Designing a minibinder for a CSD domain-containing protein

The target is a CSD domain-containing protein from Candidatus Kaiserbacteria: MALERGVVKFFNDEKGYGFLITGEDEELFFHRRNGREVTQAADGALSLSYEPLPKGTCPKTYRTVLFERGRDAKGPVAERWGFDPNPKPCIKINWKGQGGHKYWPKVARPGST

The starting binder is: SLFDLDEIYQFVKNNVENYPLSEKVLKEVMEKVKELQKKGKSDEKIIDFVNDFFNKKLEEAASNPKLYNAIMQQAMIFLHAMMEQYKKNQ

Folding the sequences together gives this model.
Amino acid sequence: MALERGVVKFFNDEKGYGFLITGEDEELFFHRRNGREVTQAADGALSLSYEPLPKGTCPKTYRTVLFERGRDAKGPVAERWGFDPNPKPCIKINWKGQGGHKYWPKVARPGST
Amino acid sequence: SLFDLDEIYQFVKNNVENYPLSEKVLKEVMEKVKELQKKGKSDEKIIDFVNDFFNKKLEEAASNPKLYNAIMQQAMIFLHAMMEQYKKNQ
């Protein structure tokens, strides 16, 4: 399963869920229960482990995450996700961003050309 | 300029996980924004500067993951706070 990178847009600690954004200015639902510890192989490859994140985990806004893409009846979701221990440039900030978030910095995907 | 930079500074400082790593970057942007305010630059031009400033800092930090993440959080929080203040005064 390929891992993608995104940034936490917000997280509701009381509800246990939030949304993340990608370099394509896409929003994905994510839930605390699907958070996983991240492991790094000797060659640097990252993967999501079977180990769940602590139950009280509260992802901070704009923290970089790794995730596995999925979809449910309500739209795109992060099936599993974890904190990115080695973030790479995956977004470029554009405060004039498109898609109805005029005052929210729009994130551009690095290398998308 | 309508920006309350002390409010933005405190908000960023309190919400970045690895703030000590990115503190120099935050102080640098604060000084530049103060200079632009003294020169009478429009709020839109100041936001444009901050946006470009942070994108450059992110590119420079690409090989240092902890610093990159701290600057990313800092940039998004800073710009979010600026945009909220800008919108409030339109």
């Amino acid at each position: 399963m390929a891992l993608e990178r995104g940034v936490v847009k917000f997280f509701n600690d009381e509800k246990g869920y939030g949304f993340l954004i990608t370099g394509e200015d896409e929003e994905l639902f994510f839930h605390r229960r699907n958070g996983r510890e991240v492991t790094q192989a000797a060659d640097g490859a990252l993967s999501l482990s079977y180990e769940p994140l602590p139950k009280g985990t509260c992802p901070k806004t704009y923290r970089t995450v790794l995730f596995e893409r999925g979809r449910d009846a309500k739209g795109p979701v992060a099936e599993r996700w974890g904190f990115d221990p080695n973030p790479k440039p995956c977004i470029k900030i554009n405060w004039k961003g498109q898609g109805g978030h005029k005052y929210w910095p729009k994130v551009a995907r690095p290398g998308s050309t | 300029s309508l920006f309350d930079l002390d409010e933005i500074y405190q908000f960023v400082k309190n919400n970045v996980e690895n703030y000590p790593l990115s503190e120099k970057v935050l102080k640098e942007v604060m000084e530049k924004v103060k200079e632009l305010q003294k020169k009478g630059k429009s709020d839109e031009k100041i936001i444009d500067f901050v946006n470009d400033f942070f994108n450059k800092k992110l590119e420079e930090a690409a090989s240092n993951p902890k610093l990159y993440n701290a600057i990313m959080q800092q940039a998004m929080i800073f710009l979010h706070a600026m945009m909220e203040q800008y919108k409030k005064n339109q």

Every structure and change in binding described here is computed, not measured.

1. Do I to D at position 47, A to W at 62 and L to V at 79 help or hurt predicted binding? They hurt. The binder's I47 rests against the target's W95 and its A62 against P89, while L79 only grazes the target. The mutant has no reliable placement. A charged aspartate may be a poor partner for tryptophan's ring, but any of these substitutions could be responsible.

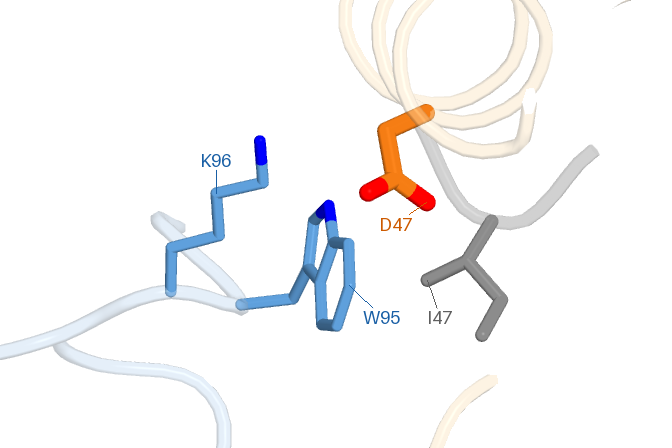
I to D at position 47, overlaid on the earlier pose, with the old side chain gray, the new one orange and the target's W95 and K96 blue. These views use one predicted model apiece and draw its polar contacts as dashes; the text goes by what most predictions agree on, which may be fewer bonds.

2. Are I to Y at position 47 and N to E at 55 likely to strengthen binding? No, they probably weaken it. Both sit in the binder's helix 3, where I47 meets the target's W95 and N55 hydrogen-bonds to the backbone of I93. The mutant cannot be placed with confidence. Tyrosine may be too bulky, and glutamate cannot donate a hydrogen bond as asparagine can.

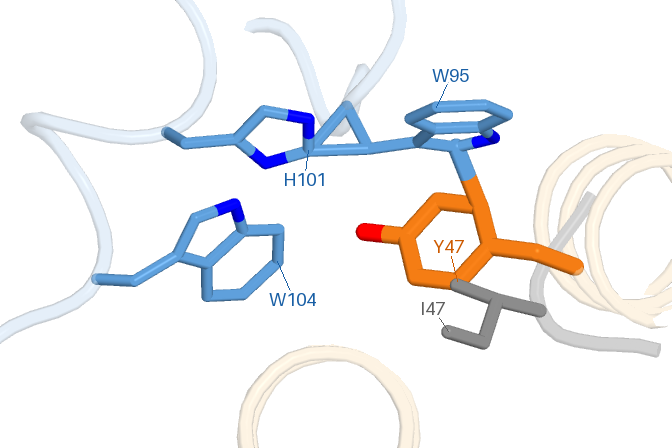
I to Y at position 47, near the target's W95, H101 and W104.

3. Do A to L at position 75 and Y to E at 86 undermine the starting design's predicted binding? Yes, they do. In the binder's helix 4, A75 just reaches the target's I93 and Y86 leans on Y103. With the mutant's position uncertain, crowding at 75 and the lost ring at 86 are both plausible causes.

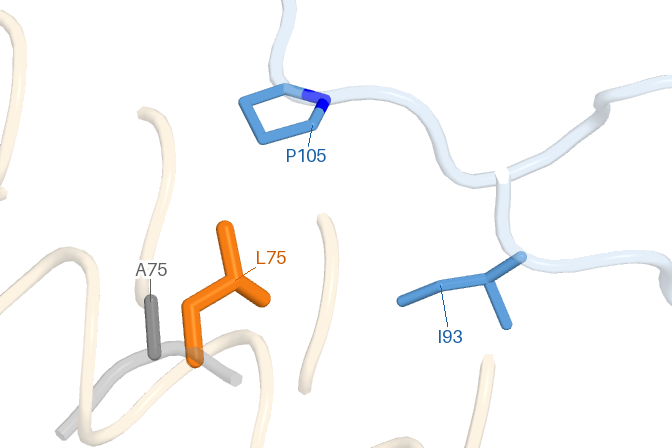
A to L at position 75, near the target's I93 and P105.

4. Is predicted binding lower or higher after L to I at position 58, A to E at 62 and M to F at 83? Higher. In helix 4, M83 touched the target's W95 and Y103, whereas F83 meets W95 and W104, an aromatic ring among tryptophans. The binder's I58 now reaches the target's P89, and E62 keeps its loop's contact with P89 while adding a salt bridge to K88. Any of these may contribute, and the mutant becomes the working design.

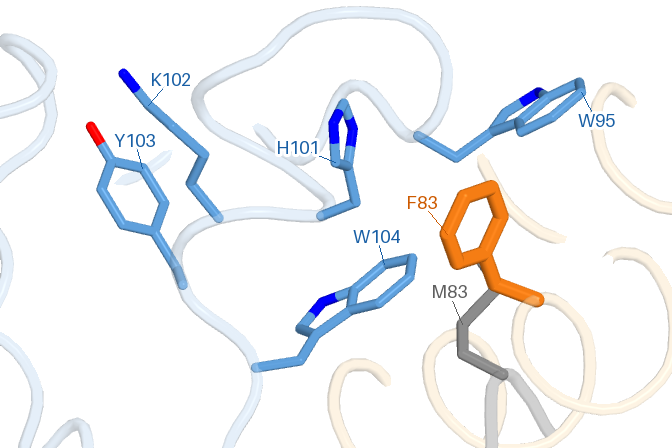
M to F at position 83, with the target's W95, H101, K102, Y103 and W104.

5. Do I to M at position 47, M to Y at 72 and I to M at 77 help or hurt predicted binding? They help. In helix 4, M72 lay against the target's I91. Y72 hydrogen-bonds to that residue's backbone and nestles against Y62, P89 and I93, using both sides of tyrosine's partly polar, partly greasy character. The binder's M77 adds the target's T61 to its contact with Y62, and M47 stays on W95. Although the binder's I58 and E62 slip off P89, the combination is carried forward.

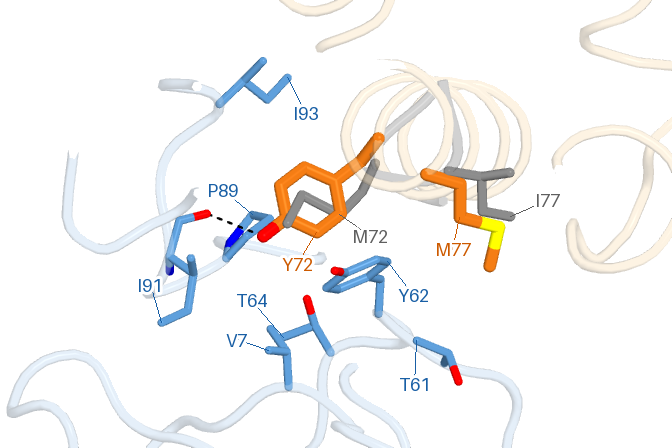
M to Y at position 72 and I to M at 77, with target residues including T61, Y62, P89, I91 and I93.

6. Are M to V at position 30 and N to Q at 69 likely to strengthen binding? Yes, likely. In the working design, helix 4's N69 only brushes the target. The longer glutamine hydrogen-bonds to the backbone of the target's Y62 and T64 and lies against R63 and P87. That reach probably matters, though position 30, which has no lasting target contact, could act through the binder's fold. Both substitutions join the working design.

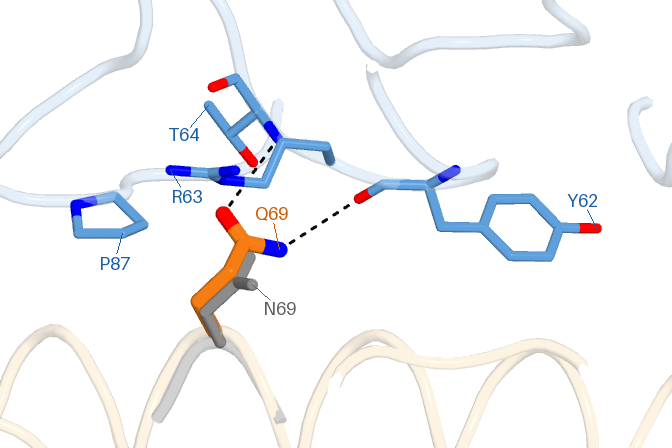
N to Q at position 69, with the target's Y62, R63, T64 and P87.

7. Do N to D at position 14, M to K at 47 and D to A at 48 undermine the working design's predicted binding? Yes, severely. The binder's K47 still touches the target's W95, but alanine cannot make the hydrogen bond that D48 made to it. Nearby, the binder's N51 loses its hold on the target's I93, suggesting that helix 3 has loosened. Position 14 makes no steady contact either way.

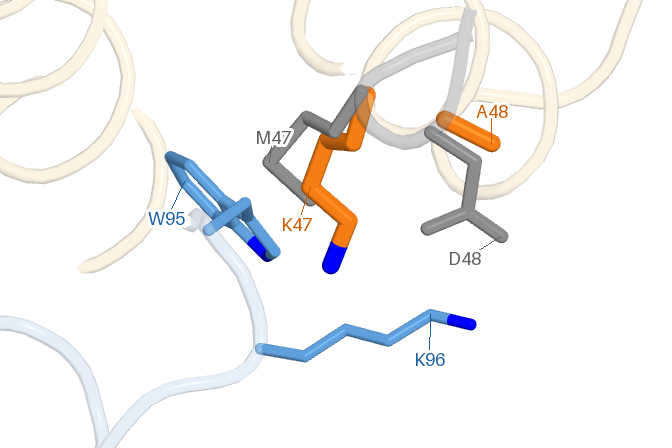
M to K at position 47 and D to A at 48, beside the target's W95 and K96.

8. Is predicted binding lower or higher after F to I at position 11, M to Y at 76 and H to W at 80? Much lower. The binder's I11 loses F11's contact with the target's V107. Y76 keeps the target's Y62 and I93 but trades I91 and G99 for Y103 and W104. W80 stays on W104 but loses histidine's hydrogen bond to the P105 backbone. The larger rings may fit this stretch of helix 4 poorly.

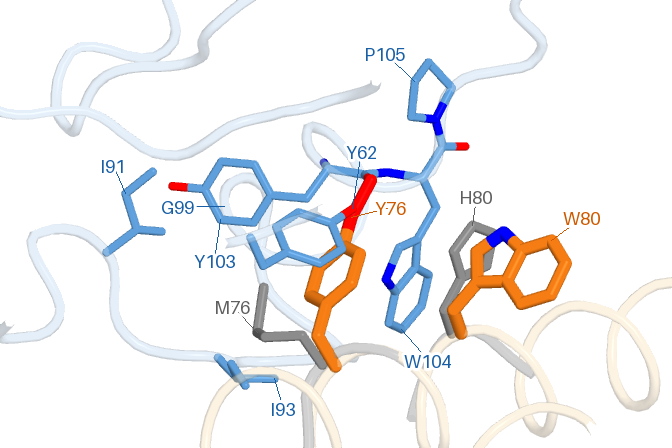
M to Y at position 76 and H to W at 80, with target residues including Y62, I93, W104 and P105.

9. Do E to A at position 17 and D to V at 48 help or hurt predicted binding? They hurt badly. The binder's loop residue E17 touches the target's K60 and forms a salt bridge with R63, while D48 hydrogen-bonds to W95. Neither nonpolar replacement keeps a steady contact. As in mutant 7, removing D48 coincides with the binder's N51 losing its bond to the target's I93, hinting that these helix 3 contacts support each other.

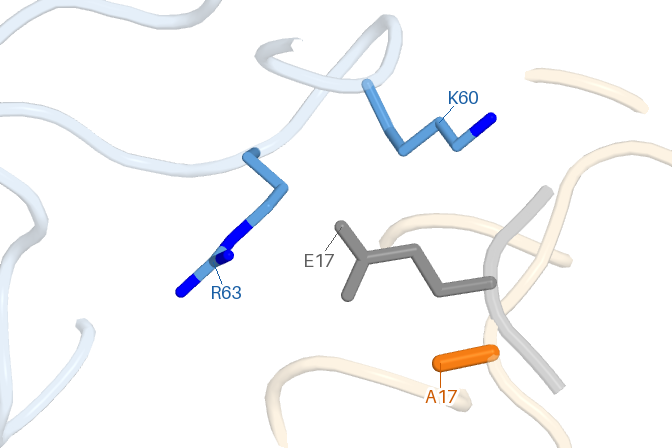
E to A at position 17, beside the target's K60 and R63.

10. Are E to Y at position 44 and I to Q at 58 likely to strengthen binding? No, they are probably neutral. In helix 3, Y44 settles against the target's W95, which glutamate hardly reached, while Q58 gives up most of isoleucine's contact with I93. The effects may cancel, or both may be small. The working design stays unchanged.

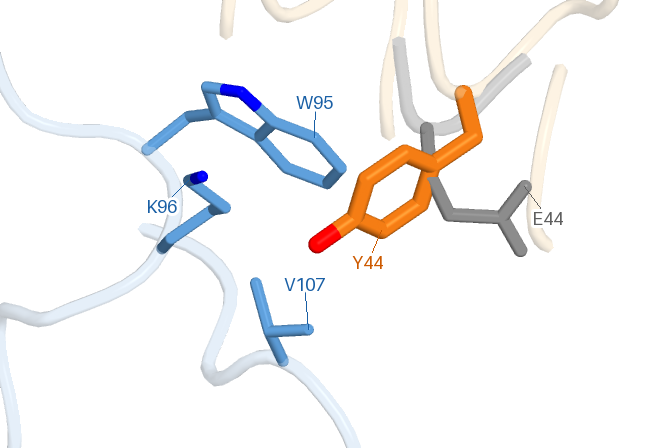
E to Y at position 44, with the target's W95, K96 and V107.

11. Do Q to N at position 73 and F to S at 83 undermine predicted binding? Yes, greatly. The binder's Q73 hydrogen-bonds to the backbone of the target's T61, and F83 sits among W95, H101 and W104. No dependable arrangement emerges for the mutant. Asparagine may fall short of T61, and serine offers little surface to those rings.

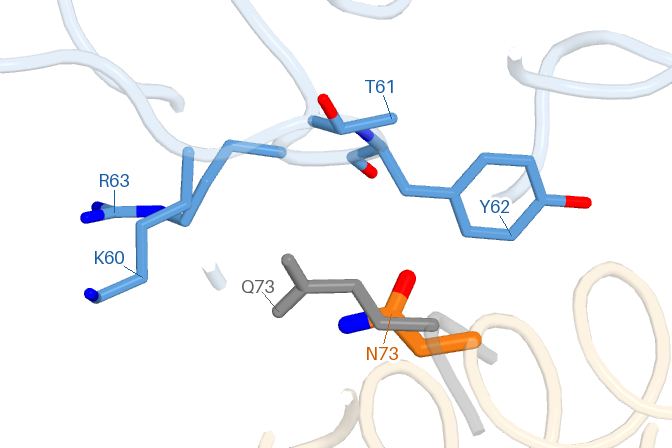
Q to N at position 73, near the target's K60, T61, Y62 and R63.

12. Is predicted binding lower or higher after F to Y at position 11, N to W at 15 and N to F at 51? Far lower. The binder's F11 touches the target's V107, N15 has no regular partner, and N51 hydrogen-bonds to the backbone of I93 and W95. Phenylalanine's side chain cannot make those bonds, which makes it a suspect, but the mutant's placement is too uncertain to tell.

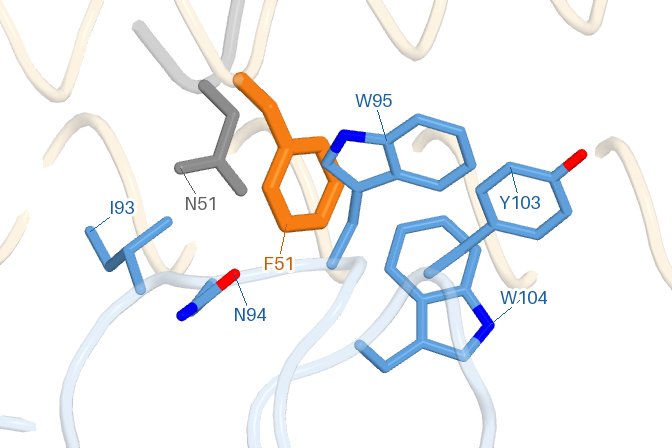
N to F at position 51, with target residues including I93, N94 and W95.

13. Do P to I at position 65, A to I at 75 and F to A at 83 help or hurt predicted binding? They hurt a great deal. The binder's P65 skims the target's P85 to P87, and A75 now fits against I93. The model cannot confidently seat the mutant. As in mutant 3, a larger residue at 75 may crowd the interface, while alanine at 83 removes the ring that met the target's tryptophans.

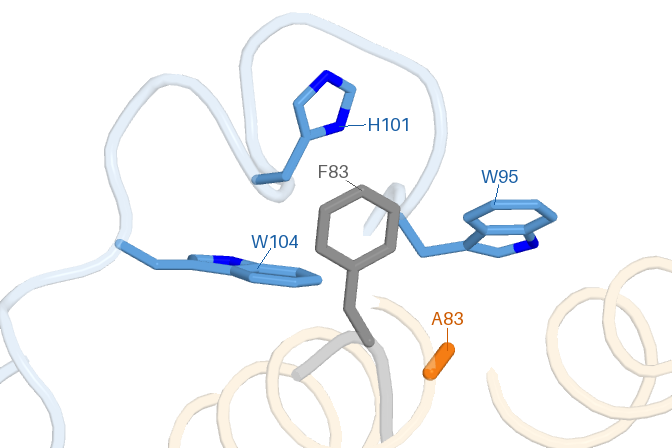
F to A at position 83, overlaid on the earlier pose, with the target's W95, H101 and W104.

14. Are E to A at position 17, F to N at 54 and F to H at 83 likely to strengthen binding? No, they probably weaken it sharply. Alanine cannot form the salt bridge to the target's R63, and histidine is a smaller, more polar partner for W95 and W104. The binder's F54 scarcely meets the target but may support the fold. Without a trustworthy structure, these remain guesses.

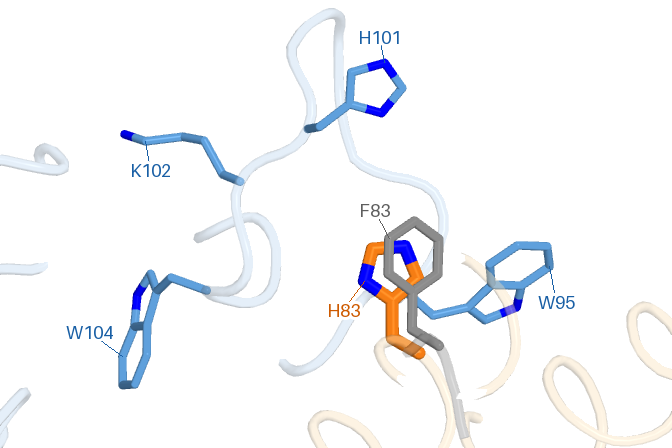
F to H at position 83, with the target's W95, H101, K102 and W104.

15. Do E to S at position 17, Q to F at 73 and F to Y at 83 undermine predicted binding? Yes, heavily. The binder's S17 loses the target's K60 and R63. F73 touches T61 and Y62 but lacks glutamine's backbone hydrogen bond, and Y83 keeps both tryptophans but loses H101. The binder's Q69 also loses its bond to the target's T64, so the loss of polar anchors may explain much of the drop.

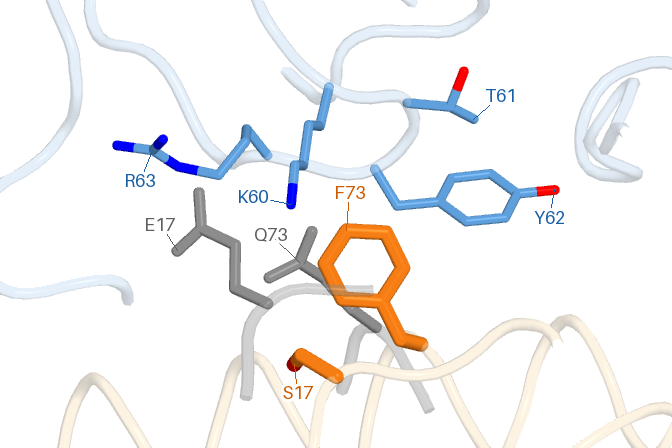
Q to F at position 73 and E to S at 17, with the target's K60, T61, Y62 and R63.

16. Is predicted binding lower or higher after N to R at position 55 and M to I at 77? Much lower. The binder's R55 keeps asparagine's contact and backbone hydrogen bond with the target's I93, while I77 keeps Y62 but loses T61. Such a small change in contacts does not explain so large a drop.

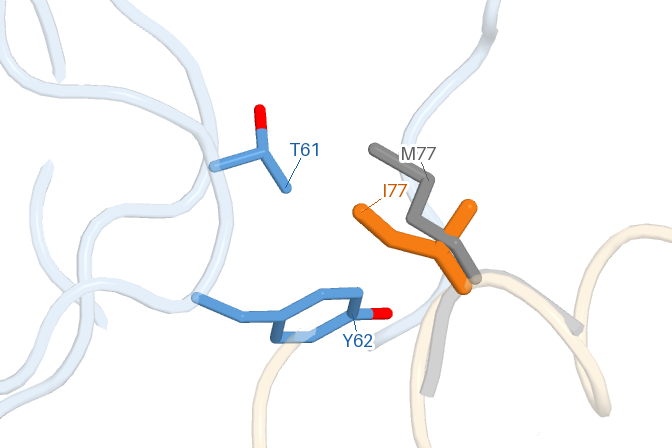
M to I at position 77, beside the target's T61 and Y62.

The best design is mutant 6, which carries the substitutions from mutants 4 and 5 and is predicted to bind far better than the start: SLFDLDEIYQFVKNNVENYPLSEKVLKEVVEKVKELQKKGKSDEKIMDFVNDFFNKKIEEAESNPKLYQAIYQQAMMFLHAMFEQYKKNQ

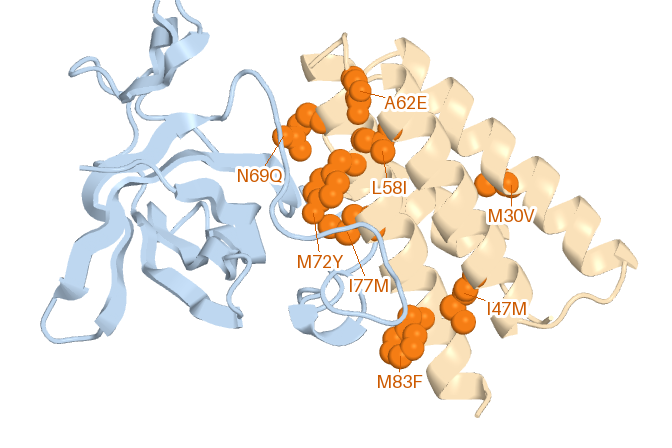
The final complex, with the target pale blue, the binder pale orange and side chains that differ from the start as orange spheres.

So what does this target want? The predictions favor hydrophobic contact with its Y62, I93, W95 and W104, framed by hydrogen bonds to its backbone. Since substitutions always came in groups, each preference is an inference.

On the binder's helix 4, they favor tyrosine at 72, phenylalanine at 83, a small residue at 75 and flexible methionines at 76 and 77, with glutamines at 69 and 73 and histidine at 80 to reach the target's backbone. On helix 3, they favor methionine at 47 and aspartate at 48 beside the target's W95, and asparagines at 51 and 55 along the backbone around I93. Glutamate at 17 supplies the salt bridge to the target's R63.

The predictions argue against swapping those polar anchors for nonpolar side chains, putting a charge at 47, adding bulk at 75, 76 or 80, or making position 83 smaller or more polar.